The target was a plasmid stabilization protein from Hyphomicrobiales.

Target sequence: MIYYLLPRAEEDIEQIGDYLAERSPPAAARLVEAFHEKWLRLTHFPHLGIEREDIMPGIQHVVVADYVALYRVTEEGIEIVRVFHGHRHITAGHL

Starting minibinder sequence: QEFFFGSNIKEEDVEEFLELVKAIQKVLNSKKPELKEAKKQLKKLEKFFDDMKKKGSKDFLDMFKDEYEDLKSELSELIEKLQ

The predicted pose of the binder on its target:
Amino acid sequence: MIYYLLPRAEEDIEQIGDYLAERSPPAAARLVEAFHEKWLRLTHFPHLGIEREDIMPGIQHVVVADYVALYRVTEEGIEIVRVFHGHRHITAGHL
Amino acid sequence: QEFFFGSNIKEEDVEEFLELVKAIQKVLNSKKPELKEAKKQLKKLEKFFDDMKKKGSKDFLDMFKDEYEDLKSELSELIEKLQ
């Protein structure tokens, strides 16, 4: 099983990394590595995340530090849909 | 799996945790969640991680810390909502 990021998720992570790097380049690097490690873990345990049927059928979330990543399990693998700061009030409109 | 070979994480412990996650998700996604069941699952989750701590499974605790805190938070919020 592989993982891949949708363009919006790549943009989300880039913005998060840029914001943090202005304050601490080493912290930004550690966070990007933490995202990568989580994606790899999902390829081994696809259903580790919490189901978010309230947002969209088949959507799950995992937490990485202060961020919430939304993903799906597809035939191609783990699809990372979005990454948000914080834990609450994510709705279908945010996708 | 090589993901676990550099640690003292046992595959059977991960499998047991994933079954607990599945059970918790059924409660969290229930159309008619019951307070008693939500409290039961929270106690099971805390007991499981307490047992892992007593067994000295530091690598397991470090690896799944985020999942533990997230599940605990979600169950606690559900319990507060139902009270």

All structures and effects on binding described here were computed rather than measured.

## Asp66→Asn

The predicted change in binding for Asp66→Asn was a large decrease. Asp66, in the binder's third helix, had formed a salt bridge with target Lys38 and rested against Val63; with asparagine, no reliable complex emerged. Since the amide is similar in size but neutral, the charge probably mattered. The starting design remained the parent.

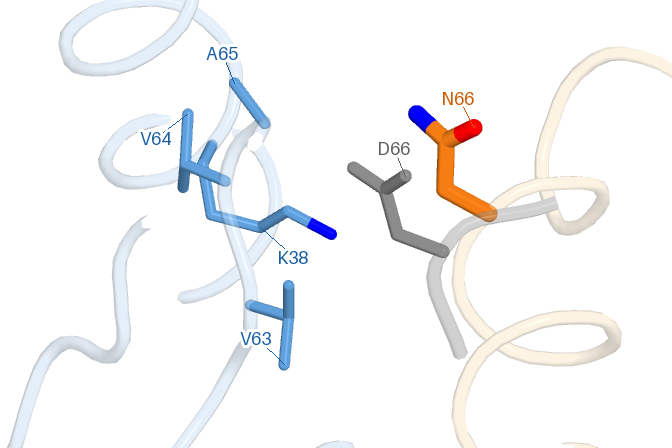
Asp66→Asn near target Lys38, Val63, Val64 and Ala65, with the old side chain gray, the new one orange and the target's residues blue. In every panel, a dashed line is a polar contact in that particular model; the text follows the consensus of the predictions, so the two can differ.

## Phe4→Leu and Phe5→Leu

According to the prediction, the candidate carrying Phe4→Leu and Phe5→Leu bound better than the parent. In the binder's N-terminal loop, Phe4 had lain against target Phe45, which leucine only grazed, and position 5 had no stable contact before or after. These contacts did not explain the gain. The candidate became the parent.

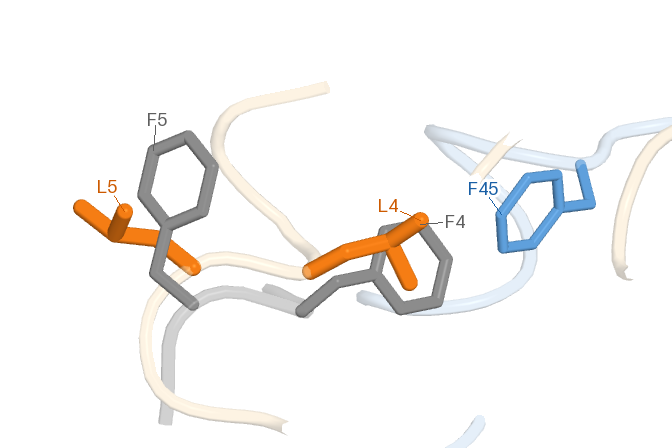
Phe4→Leu and Phe5→Leu, shown with target Phe45.

## Phe3→Ala and Leu28→Val

Predicted binding with Phe3→Ala and Leu28→Val worsened sharply. The loop residue Phe3 had packed against target Leu40, Arg41, His44 and Phe45, while Leu28, in the first helix, had brushed Ile50. Neither smaller replacement kept a lasting contact. Lost packing was a plausible cause, and the parent was retained.

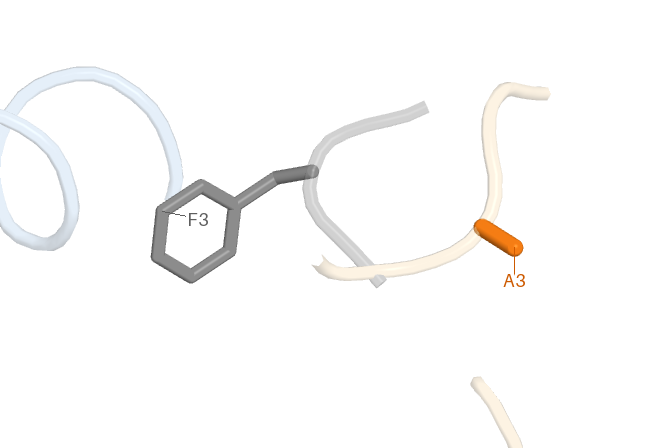
Phe3→Ala, with the old binder superimposed on the new pose and no target residue near enough to draw.

## Phe3→Tyr and Glu67→Ser

Together, Phe3→Tyr and Glu67→Ser severely compromised predicted affinity, and neither was kept. The candidate could not be docked with confidence. Tyrosine added a hydroxyl to the ring that had met target His44 and its neighbors. In the third helix, serine lacked the charge and reach with which Glu67 had engaged target Lys38 and Leu48. Either edit could have been responsible.

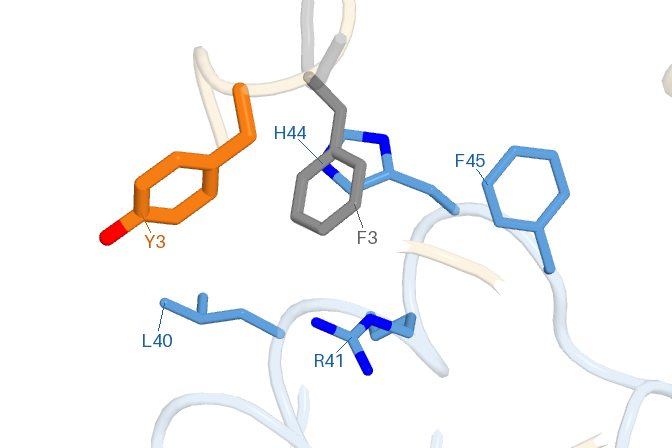
Phe3→Tyr beside target Leu40, Arg41, His44 and Phe45.

## Glu74→Asp

With Glu74→Asp, the binder was expected to bind far less avidly, so the parent stood. Glu74, in the third helix, had leaned on target Ile50, whereas the aspartate candidate had no dependable pose. Shortening the side chain presumably removed nonpolar surface and drew the charge closer to the helix, a poor match for a hydrophobic neighbor.

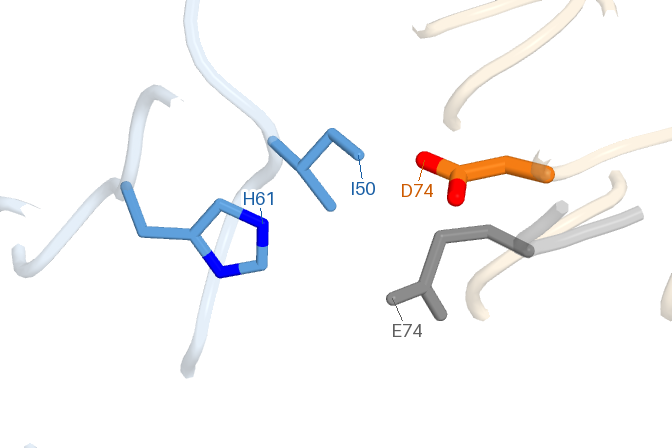
Glu74→Asp near target Ile50 and His61.

## Glu67→Met

For Glu67→Met, the computed effect was a steep fall in binding, and the edit was discarded. No credible arrangement of the complex was found. Methionine could in principle have replaced the glutamate's packing on target Leu48, but not its salt bridge to Lys38, which suggested that the acid was important.

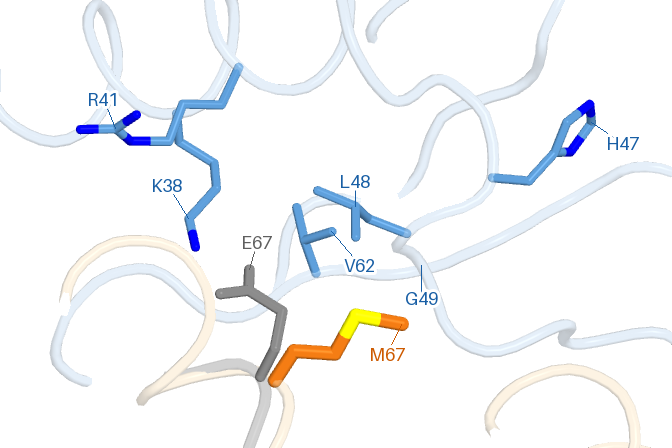
Glu67→Met among target Lys38, Arg41, His47, Leu48, Gly49 and Val62.

## Phe64→Met and Asp66→Glu

The candidate with Phe64→Met and Asp66→Glu was predicted to bind much worse than the parent and was set aside. Glu66 preserved the salt bridge to target Lys38, adding packing on Val63 and Val64 and a hydrogen bond to the Ala65 backbone. Nearby in the third helix, Met64 kept the phenylalanine's contact with target Leu48 but lost Phe45, while binder Phe3 left Arg41 and Phe45. The lost packing may have outweighed the additions, although the edits were not separated.

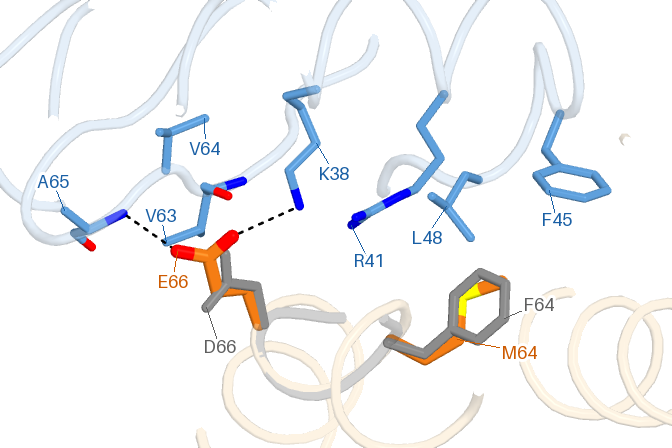
Phe64→Met and Asp66→Glu with target Lys38, Arg41, Phe45, Leu48, Val63, Val64 and Ala65.

## Asn29→Lys and Asp66→Gln

Modelled binding with Asn29→Lys and Asp66→Gln deteriorated greatly, leaving the parent in place. Asn29, in the first helix, had hydrogen-bonded to target Glu51, and Asp66 had paired with Lys38; the new complex was too uncertain to interpret. Neutralizing position 66 had already been costly alone, so the lysine's effect could not be judged.

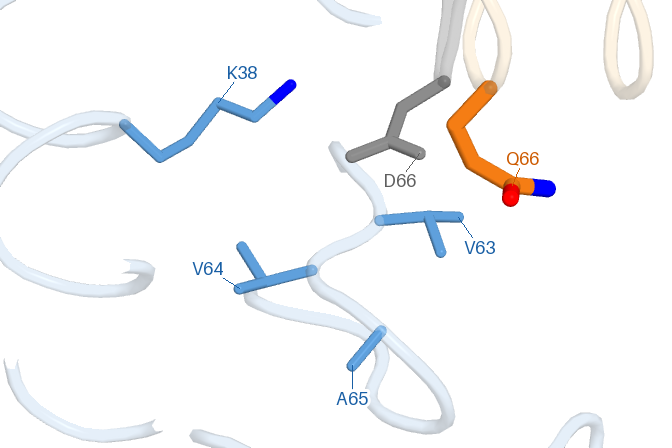
Asp66→Gln near target Lys38, Val63, Val64 and Ala65.

## Leu18→Thr and Asp70→Gln

The pair Leu18→Thr and Asp70→Gln heavily reduced predicted affinity and was dropped. Leu18, in the first helix, had lightly touched target Phe45 and Leu48. Asp70, in the third, had hydrogen-bonded to His61 and packed against Ile50 and Val63. No trustworthy pose remained, perhaps because threonine offered less hydrophobic surface or the longer, neutral glutamine suited His61 poorly.

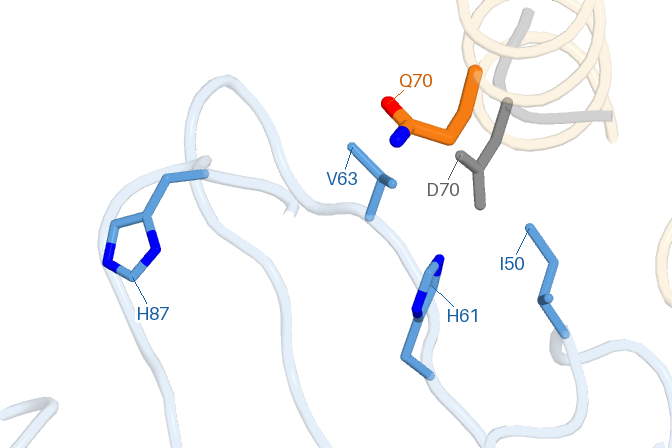
Asp70→Gln with target Ile50, His61, Val63 and His87.

## Gln1→Lys and Leu18→Tyr

With Gln1→Lys and Leu18→Tyr, the binder was expected to hold the target far more weakly, and the parent was kept. At the N-terminus, lysine lost the glutamine's faint contact with target His44 and Phe45. Tyr18 packed more fully than leucine, against Phe45, His47 and Leu48, but binder Phe3 parted from Leu40, Arg41 and His44. The bulkier ring may have disturbed the neighboring loop.

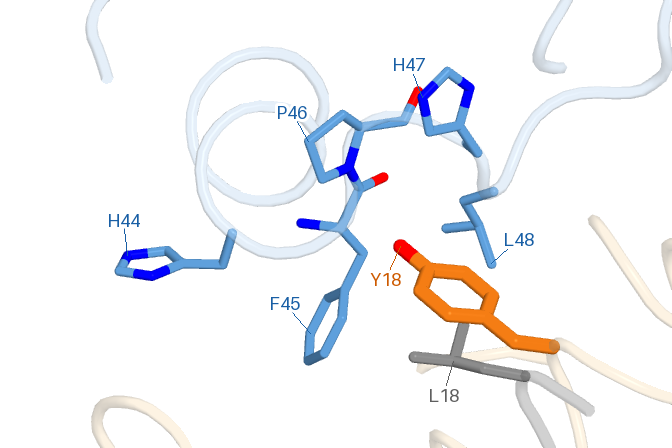
Leu18→Tyr beside target His44, Phe45, Pro46, His47 and Leu48.

## Phe3→Asn

The change computed for Phe3→Asn was a large loss of binding, and it was not adopted. Asparagine kept none of the ring's packing on target Leu40, Arg41, His44 and Phe45. This lone edit suggested that a small polar residue could not replace phenylalanine in this parent.

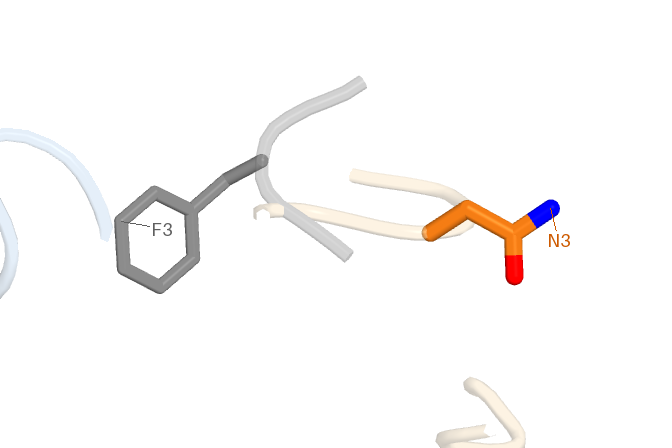
Phe3→Asn, with the old binder overlaid on the new pose and no target residue within drawing range.

## Ile9→Val and Glu74→Phe

In the prediction, the Ile9→Val and Glu74→Phe candidate bound better than the parent, which it replaced. Loop position 9 had no persistent target contact with either residue. Phe74 retained target Ile50 and also reached His61, making its broad nonpolar face the likelier, though unproven, source of the gain. Binder Asp66 gained packing on Val63, while Phe3 lost Leu40, Arg41 and His44, so those Phe3 contacts were apparently not always needed.

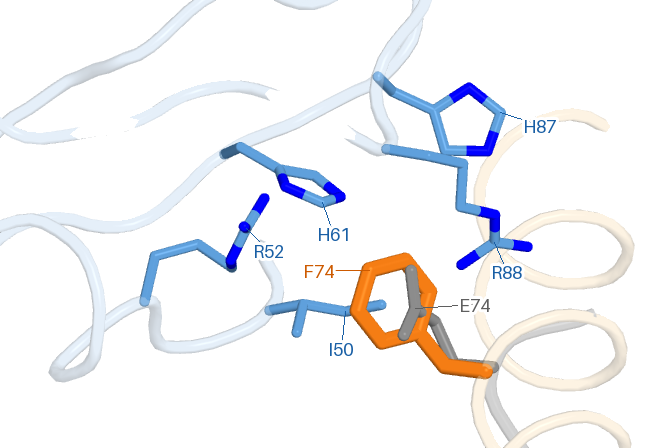
Glu74→Phe among target Ile50, Arg52, His61, His87 and Arg88.

## Leu5→Arg

Predicted binding with Leu5→Arg held about level, and the parent was unchanged. Leu5 had by now settled against target His44, a contact that arginine did not keep. Binder Leu4 also left Phe45, but Phe3 returned to Leu40, Arg41 and His44. The loop seemed able to trade one packing arrangement for another.

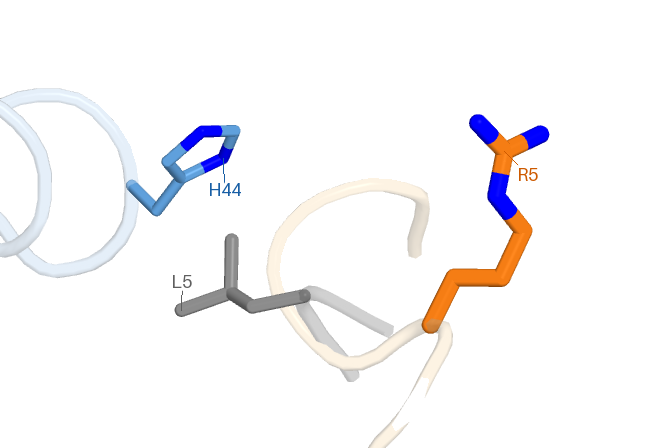
Leu5→Arg near target His44.

## Phe74→Asp

The Phe74→Asp edit badly compromised modelled affinity and was rejected. The ring had covered target Ile50 and His61, and without it the binder could not be placed reliably. As with the earlier aspartate here, a short charged side chain appeared ill suited to this surface.

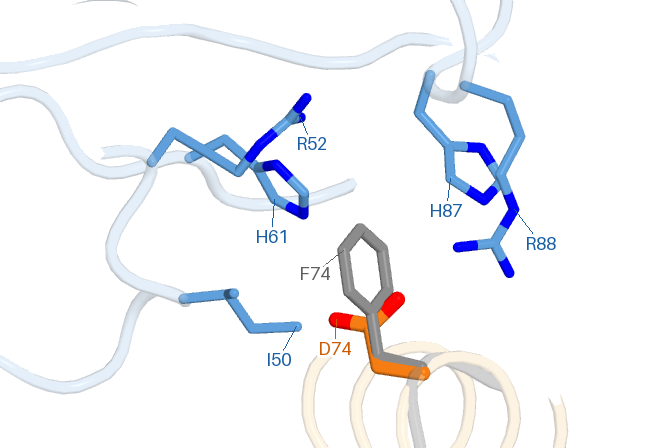
Phe74→Asp, with the candidate superimposed on the earlier design's pose, near target Ile50, Arg52, His61, His87 and Arg88.

## Glu67→Trp and Leu71→Trp

With Glu67→Trp and Leu71→Trp, the binder was predicted to bind much less tightly, so neither edit was carried forward. Trp67 packed on target Lys38, Leu42, Leu48 and Val62 but gave up the salt bridge. One helical turn away, Trp71 kept the leucine's contact with Ile50, added Leu48 and Gly49, and hydrogen-bonded to the Leu48 backbone. Elsewhere, binder Phe3 and Leu28 gained packing while Leu4, Met63 and Asp66 lost some. Added bulk seemingly could not compensate for the missing charge.

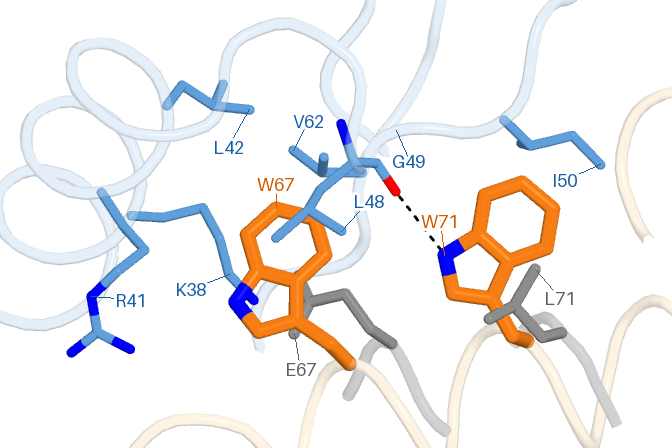
Glu67→Trp and Leu71→Trp with target Lys38, Arg41, Leu42, Leu48, Gly49, Ile50 and Val62.

## Gln25→Asn

The predicted change in binding for Gln25→Asn was a large increase, and the edit was kept. In the first helix, both amides hydrogen-bonded to the backbone of target Gly49 and Glu51 and packed on Ile50 and Glu51. The difference lay at binder Asn29, which exchanged its hydrogen bond to the Glu51 side chain for bonds to the Glu51 and Glu53 backbone and packed against Glu51. The shorter residue may have let the helix sit closer to this loop.

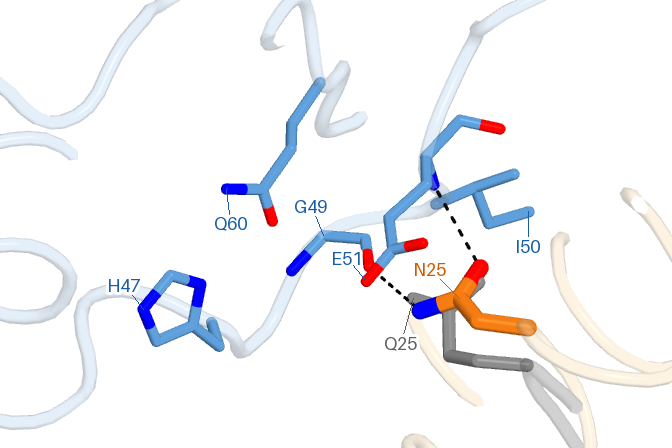
Gln25→Asn beside target His47, Gly49, Ile50, Glu51 and Gln60.

## What the predictions favored

The best design combined Phe4→Leu, Phe5→Leu, Ile9→Val, Gln25→Asn and Glu74→Phe. It was predicted to bind far better than the starting design, with a confidently modelled interface.

Final sequence: QEFLLGSNVKEEDVEEFLELVKAINKVLNSKKPELKEAKKQLKKLEKFFDDMKKKGSKDFLDMFKDEYEDLKSFLSELIEKLQ

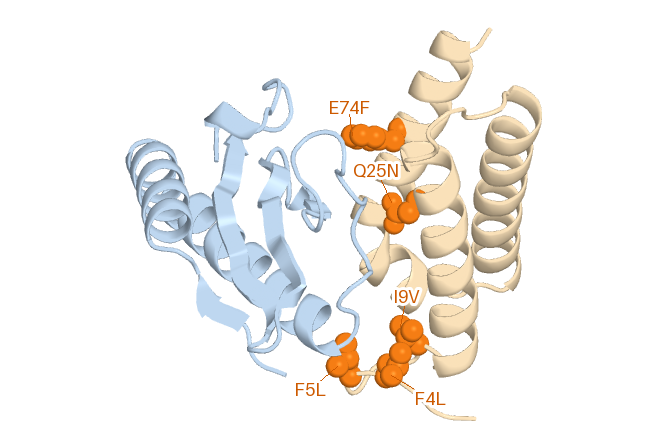
The final complex, with the target pale blue, the binder pale orange and side chains that differ from the start as orange spheres.

The predictions favored acidic residues at binder positions 66 and 67, facing target Lys38, and short amides at 25 and 29, bonding to the backbone of the target loop from Gly49 to Glu53. Target Ile50 was covered by Asp70, Leu71 and an aromatic residue at 74, with Asp70 also hydrogen-bonding to His61. Hydrophobic side chains at binder positions 4, 14, 17, 18 and 64 covered target Phe45 and Leu48, and the backbone of binder Met63 bonded to Arg41, although these roles were not tested individually.

The predictions argued against neutralizing either acid near Lys38, placing aspartate at 74, or shrinking Phe3, even though that residue lay outside the final interface. Position 5 was more tolerant. Bulk alone was no guide, since candidates with tyrosine at 18 or tryptophans at 67 and 71 gained local contacts yet were predicted to bind far worse.